Researcher: The target is a bacterial DUF1579 domain-containing protein. Its site combines strands rich in aromatic side chains with the loops around them.

Target sequence: MSAPTLLIDAQGSWAGESVLYLPWMPEEADQVQKSHSRMTVEIDRQNAFALVRYTWSYQGEEQDGTMLICGETAGWSDSMHQKGEVMSLKGADANLLGKYAMEGHPEWGWRIRFSRDGEDLLMEMFNISPEGEEMPAVHAVYRR

Starting minibinder: SDKEEALELLEKFIKAKDDGDDEELEELVEEAYEFVNENKDIPFNIVQAFMFIVYVFYFKRQR

This is the structural model for those sequences.
Amino acid sequence: MSAPTLLIDAQGSWAGESVLYLPWMPEEADQVQKSHSRMTVEIDRQNAFALVRYTWSYQGEEQDGTMLICGETAGWSDSMHQKGEVMSLKGADANLLGKYAMEGHPEWGWRIRFSRDGEDLLMEMFNISPEGEEMPAVHAVYRR
Amino acid sequence: SDKEEALELLEKFIKAKDDGDDEELEELVEEAYEFVNENKDIPFNIVQAFMFIVYVFYFKRQR
Repeated sequence: MSAPTLLIDAQGSWAGESVLYLPWMPEEADQVQKSHSRMTVEIDRQNAFALVRYTWSYQGEEQDGTMLICGETAGWSDSMHQKGEVMSLKGADANLLGKYAMEGHPEWGWRIRFSRDGEDLLMEMFNISPEGEEMPAVHAVYRR
Repeated sequence: SDKEEALELLEKFIKAKDDGDDEELEELVEEAYEFVNENKDIPFNIVQAFMFIVYVFYFKRQR
């Protein structure tokens, strides 16, 4: 199998806005945090995998994320969300589902999904409770 | 370590919730906000999961 067709078609450099949702913050103004974001999508010469790199920032501090997406598997890290740890994800069509856990507690899920809206490239991430409730965490919109 | 503090706080929160100890839950919510504000060195998606548990039990319960 090859890199997702959506990402093959999205090769190149993108710029846009990343939104981080923090609905638990006490001040409404802090619950939606926006930053400028850049993304690059590189596909290998055999179309076997995509390398996605993106930037964002949080309260003035620059952050980076990276994904290697191979057919129906992927690895993801992010300087803030993951603190450099690598999450394994699975899924087709650039809709990737991973799991993580606090020691001694039930597993949580994390979804990363790419899609197109016209000429825009969307990268969305969701936190998924052990009971299966999906909560938006990141919503990024890019243009070439 | 920051991870040990997060686990201890979460353990206290779960116990207080299971015991129905509303007074302790209120204190733990304040501790949770302080923990997040101190920029603890743990993966932020874990912090978000922790705070979402607090949000569901505390804020939705107040409705």

Modeller: All structures and binding effects here are computed, not measured, and may be mistaken. Changed residues always belong to the binder, and the partners they touch to the target.

Researcher: What about leucine in place of Phe44 and isoleucine in place of Ala49?

Modeller: Both sit in helix 3, Phe44 against Leu22, Trp24, Met80 and His81, and Ala49 against Tyr100 and Trp108. Predicted binding is about unchanged, so the parent sequence stays. Leucine trades Leu22 and Trp24 for Leu20, while isoleucine adds Ala101 and Met102; gains and losses may cancel.

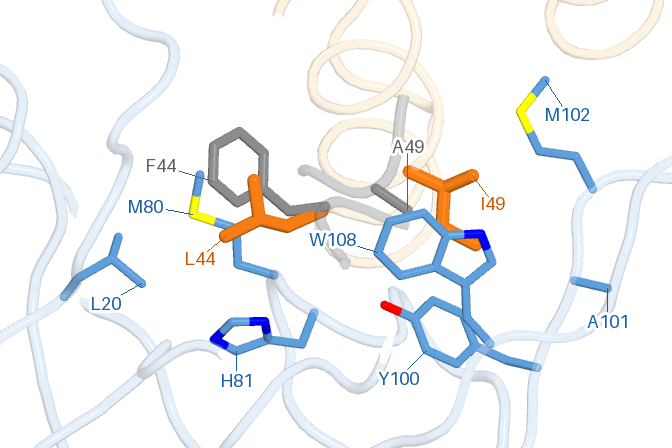
Leu44 and Ile49 near target Met80 and Tyr100, with old side chains gray, new ones orange and target residues blue. Each close-up shows one of several predicted models, with close polar atoms joined by dashes; a bond that most other predictions lack is treated as absent in the text.

Researcher: Isoleucine in place of Tyr33?

Modeller: This helix 2 tyrosine touches Pro26 and hydrogen-bonds to Trp24's backbone. The change is computed to be roughly neutral and is not kept. Isoleucine retains only Pro26, suggesting the hydrogen bond matters little.

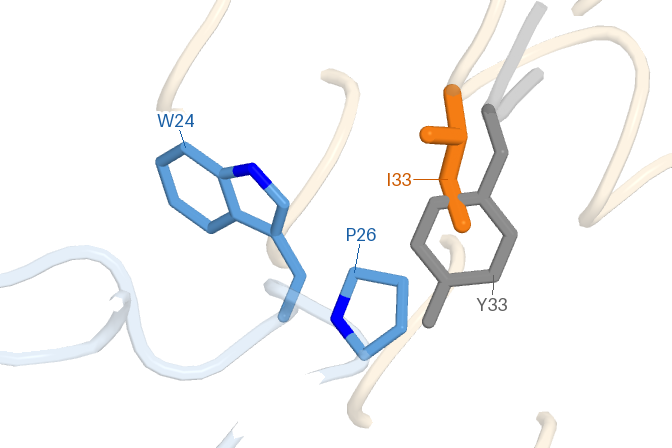
Isoleucine in place of Tyr33, beside target Trp24 and Pro26.

Researcher: Methionine in place of both Ala6 and Asn45?

Modeller: Ala6, in helix 1, has no steady partner; Asn45, in helix 3, touches Trp110 and hydrogen-bonds with His81, Gln82 and Tyr100. This variant is predicted to bind more tightly and becomes the parent sequence. Met6 reaches Met102. Met45 keeps the backbone bond to His81 and nestles among Trp76, Met87, Tyr100 and Trp110, which probably favor a nonpolar chain over an amide, though either change could be responsible.

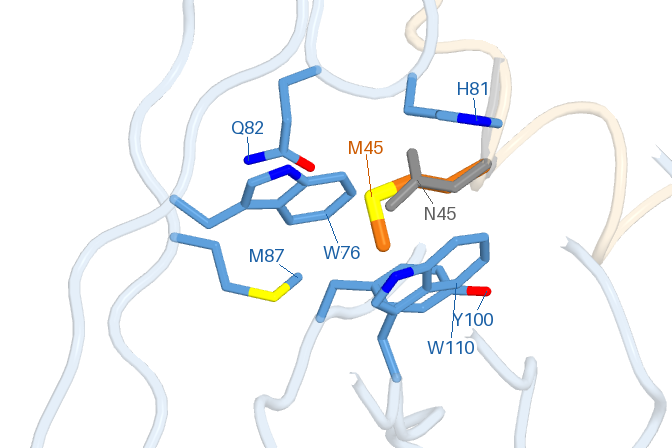
Methionine in place of Asn45, among target Trp76, Met87, Tyr100 and Trp110.

Researcher: Asparagine in place of Phe52 and methionine in place of Tyr55?

Modeller: Further along helix 3, both touch Trp24, and Phe52 also meets Pro23 and Met135. Predicted binding is reduced. Methionine keeps Trp24, but asparagine holds only Met135, probably being too small and polar to cover this patch.

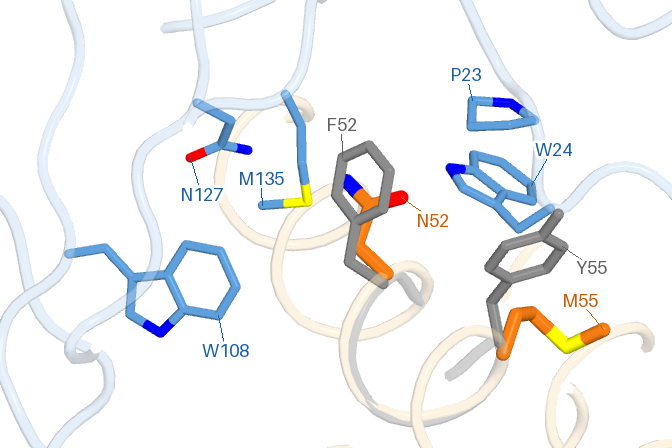
Asn52 and Met55 near target Pro23, Trp24 and Met135.

Researcher: Tyrosine in place of Gln48 and isoleucine in place of Met51?

Modeller: In mid-helix 3, Gln48 grazes residues including Trp24, His81 and Trp110, while Met51 rests on Trp24. The variant is much less likely to bind, by the model. No reliable bound arrangement emerges, so contacts cannot explain why.

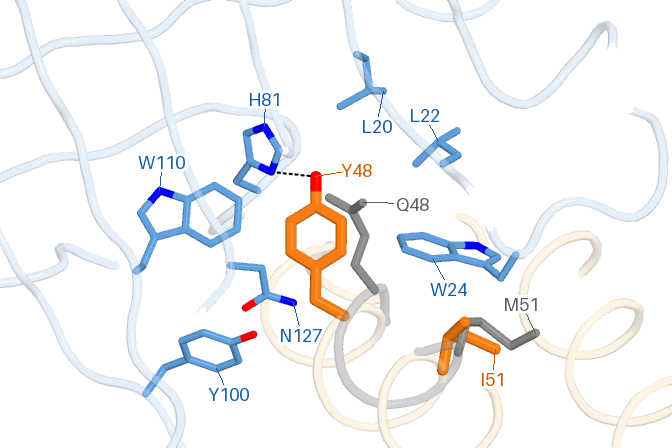
Tyr48 and Ile51 with target Trp24, His81 and Trp110.

Researcher: Phenylalanine in place of Ile42 and serine in place of Ala49?

Modeller: Ile42, in a loop, brushes Lys83; Ala49 faces Tyr100 and Trp108. The pair is computed to be unfavorable. Phenylalanine reaches Met102, which binder Leu10 loses, and serine adds a hydrogen bond to His105. Burying a hydroxyl against aromatic rings may be costly, but neither change is isolated.

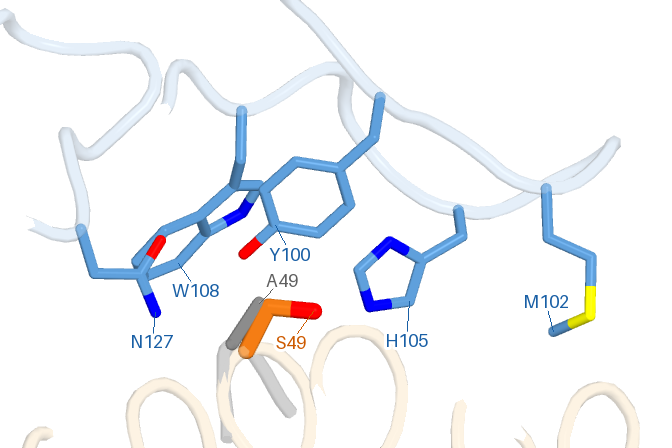
Serine in place of Ala49, near target Tyr100, His105 and Trp108.

Researcher: Glutamine in place of Met6 and methionine in place of Phe52?

Modeller: Met6 touches Met102; Phe52 spans Pro23, Trp24 and Met135. Predicted binding is sharply reduced. The binder cannot be placed with confidence, so lost nonpolar packing is only a guess.

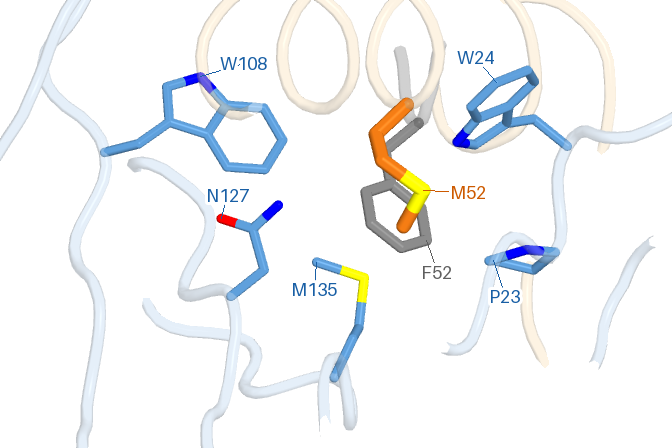
Methionine in place of Phe52, with target Pro23, Trp24 and Met135.

Researcher: Lysine in place of Ile46 and tyrosine in place of Met51?

Modeller: Ile46, in helix 3, lies against Tyr100 and Met102, and Met51 against Trp24. This variant is predicted to bind far more weakly. There is no dependable structure to interpret, though a charge may suit that nonpolar surface poorly.

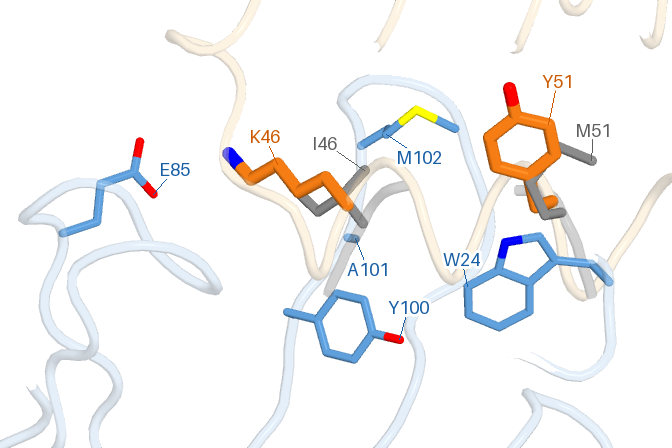
Lys46 and Tyr51 with target Trp24, Tyr100 and Met102.

Researcher: Arginine in place of Lys40 and tryptophan in place of Phe52?

Modeller: Loop residue Lys40 hydrogen-bonds through its backbone to Lys83; Phe52 covers Pro23, Trp24 and Met135. Predicted binding is improved, and both changes enter the parent sequence. Arginine keeps the backbone bond, tryptophan adds Trp108, and binder Gln48 gains a hydrogen bond to His81. The larger ring plausibly fills the patch better, although arginine may contribute.

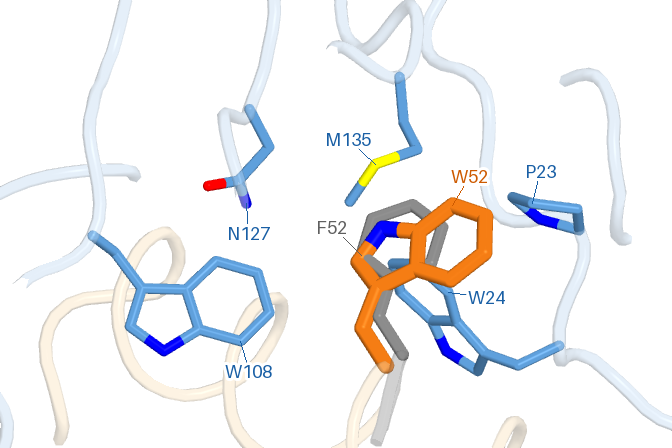
Tryptophan in place of Phe52, among target Pro23, Trp24, Trp108 and Met135.

Researcher: Arginine in place of Asn37?

Modeller: Asn37, in helix 2, only skims Met25. The variant is much more likely to bind, by the model, and becomes the parent sequence. Arginine lies against Met25, as binder Tyr33 and Val36 now do, and Val36 also gains Leu22. Its long aliphatic stem may help seat helix 2 on this target loop, even as binder Met6 and Leu10 leave Met102.

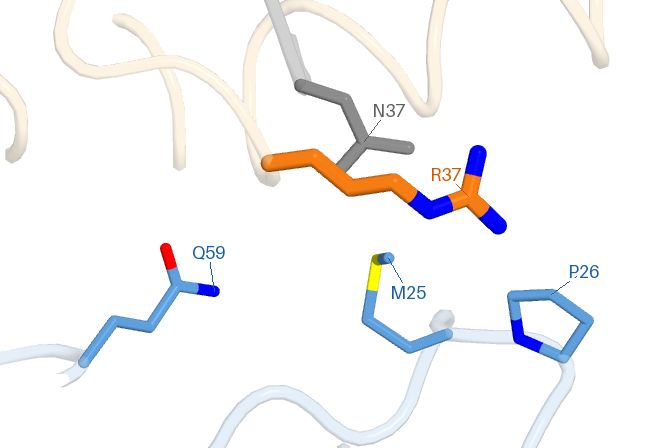
Arginine in place of Asn37, near target Met25, Pro26 and Gln59.

Researcher: Tyrosine in place of Phe44 and leucine in place of Ile53?

Modeller: Phe44 contacts Leu22, Met80 and His81; Ile53, also in helix 3, touches Trp108. Together the changes are computed to be strongly unfavorable. Leucine retains Trp108, while tyrosine keeps the backbone bonds but loses packing against His81. Its hydroxyl may fit poorly, though leucine's different shape could also matter.

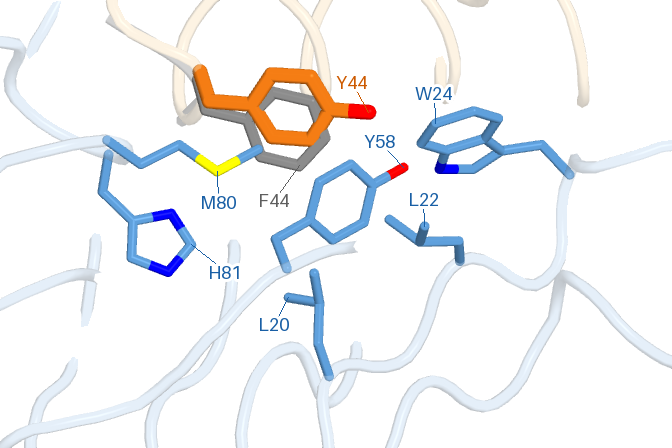
Tyrosine in place of Phe44, near target Leu22, Met80 and His81.

Researcher: Tyrosine in place of Gln48, alone?

Modeller: Gln48 now touches Trp24 and Trp110 and hydrogen-bonds to His81. The variant is predicted to bind more weakly. Tyrosine bonds to the backbones of Tyr21 and Pro136 and reaches Leu22, Asn127 and Ala137, which apparently fails to compensate for losing His81 and Trp110.

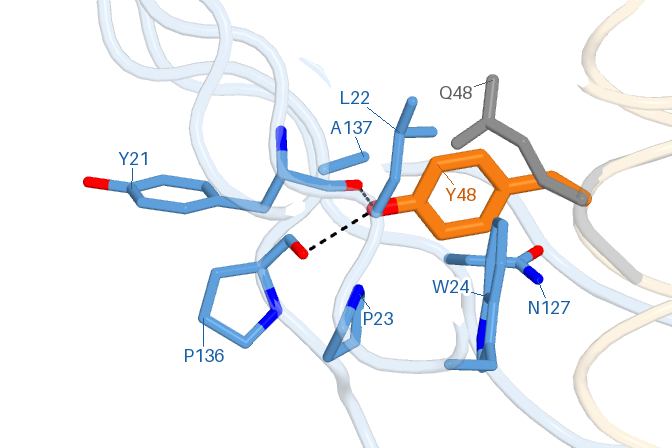
Tyrosine in place of Gln48, near target Tyr21, Pro136 and Ala137.

Researcher: Isoleucine in place of Ala49 and histidine in place of Trp52?

Modeller: Ala49 meets Tyr100 and Trp108; Trp52 bridges Pro23, Trp24, Trp108 and Met135. Predicted binding is greatly reduced. Isoleucine adds Ala101 and Met102, but histidine retains only Trp108. Since isoleucine appeared earlier in a neutral pair, histidine is the likelier cause.

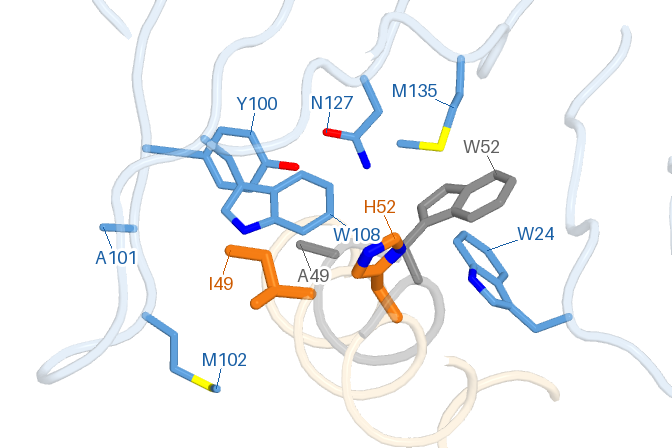
Ile49 and His52 near target Tyr100, Met102 and Trp108.

Researcher: Valine in place of Asn39 and tyrosine in place of Gln48?

Modeller: Loop residue Asn39 hydrogen-bonds to Glu61 and Lys83, and Gln48 to His81. By the model, this variant is far less likely to bind. Tyrosine again swaps His81 for Tyr21, and valine finds no lasting partner. The drop exceeds that of tyrosine alone, suggesting Asn39's polar contacts matter.

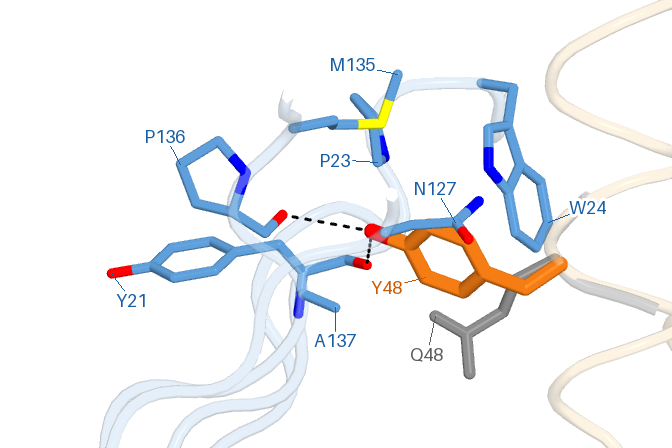
Tyrosine in place of Gln48, near target Tyr21, Trp24 and Met135.

Researcher: Tyrosine in place of Gln48 with histidine in place of Trp52?

Modeller: Both parent residues touch Trp24, with Gln48 also reaching His81 and Trp110, and Trp52 reaching Pro23, Trp108 and Met135. The combination is computed to be unfavorable. Tyrosine touches Trp24 and bonds to the Tyr21 and Ala137 backbones. Histidine keeps only Trp108 and Met135, probably leaving the patch underfilled.

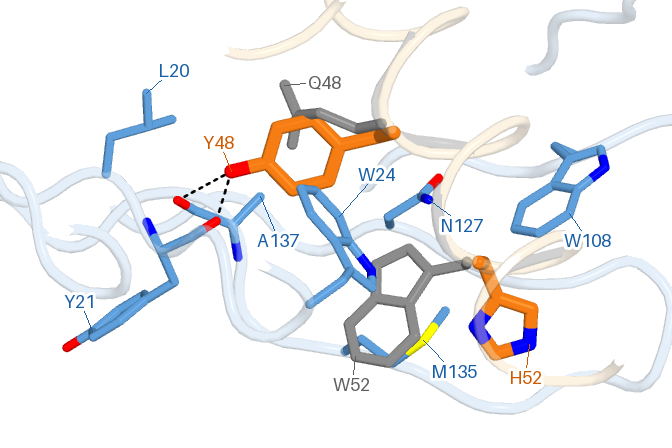
Tyr48 and His52 near target Tyr21, Trp24 and Trp108.

Researcher: And histidine in place of Trp52 by itself?

Modeller: Trp52 links Pro23 and Trp24 with Trp108 and Met135. Predicted binding is greatly reduced. Histidine loses Pro23 and Trp24, apparently too small to span the gap. The milder loss alongside Tyr48 hints that tyrosine partly compensates.

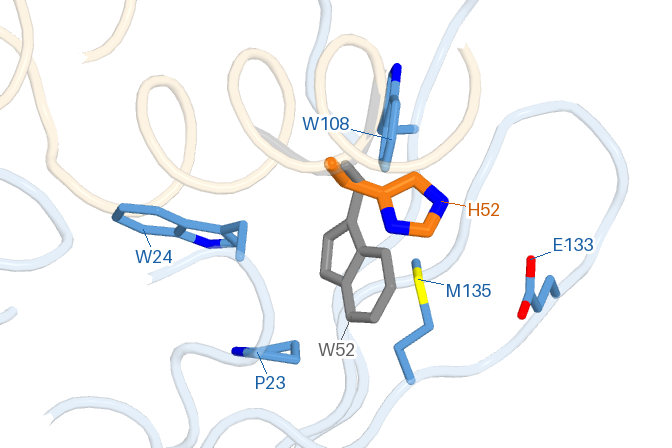
Histidine in place of Trp52, with target Pro23, Trp24, Trp108 and Met135.

Researcher: Isoleucine in place of Arg37 and glutamine in place of Ala49?

Modeller: Arg37 rests on Met25, and Ala49 on Tyr100 and Trp108. The variant is predicted to bind much more weakly. Isoleucine makes no stable contact, and binder Val36 loses Leu22, Met25 and Tyr58. Glutamine adds Met102 but puts an amide against nonpolar surface. Either effect could be responsible.

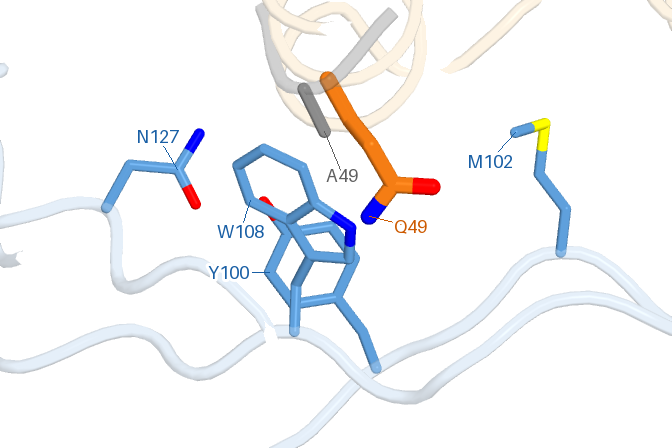
Glutamine in place of Ala49, near target Tyr100, Met102 and Trp108.

Researcher: Which design is best overall?

Modeller: The one carrying Met6, Arg37, Arg40, Met45 and Trp52. Its interface is confidently modelled, and it is predicted to bind far more tightly than the start.

Final sequence: SDKEEMLELLEKFIKAKDDGDDEELEELVEEAYEFVRENRDIPFMIVQAFMWIVYVFYFKRQR

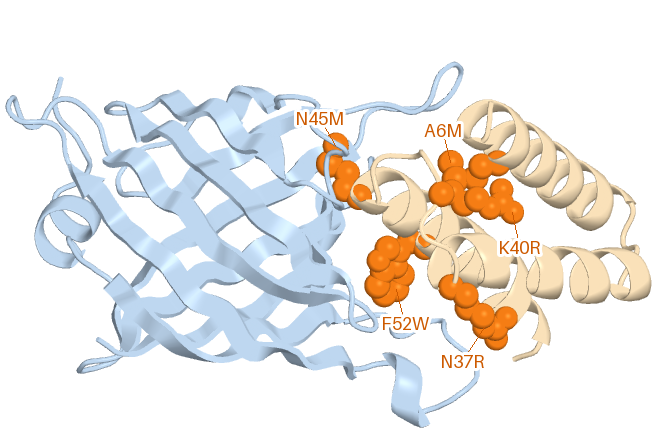
The final complex, target pale blue and binder pale orange, with changed side chains as orange spheres.

Researcher: What does this target want from a binder?

Modeller: The predictions favor a largely nonpolar helix 3, with positions 44 and 45 bonded backbone to backbone with the target's Met80–His81 loop. They favor phenylalanine at binder position 44, methionine at 45 in the aromatic pocket, glutamine at 48 for His81, and a broad tryptophan ring at 52. Outside that helix, they favor arginine at 37 against Met25 and a hydrogen-bonding asparagine at 39.

The evidence is cleanest at 37, 48 and 52, each changed alone. The predictions argue against tyrosine at 48 and smaller side chains at 52. Less certainly, since these come from paired changes, they disfavor a hydroxyl at 44, a charge at 46 and polar groups at 49.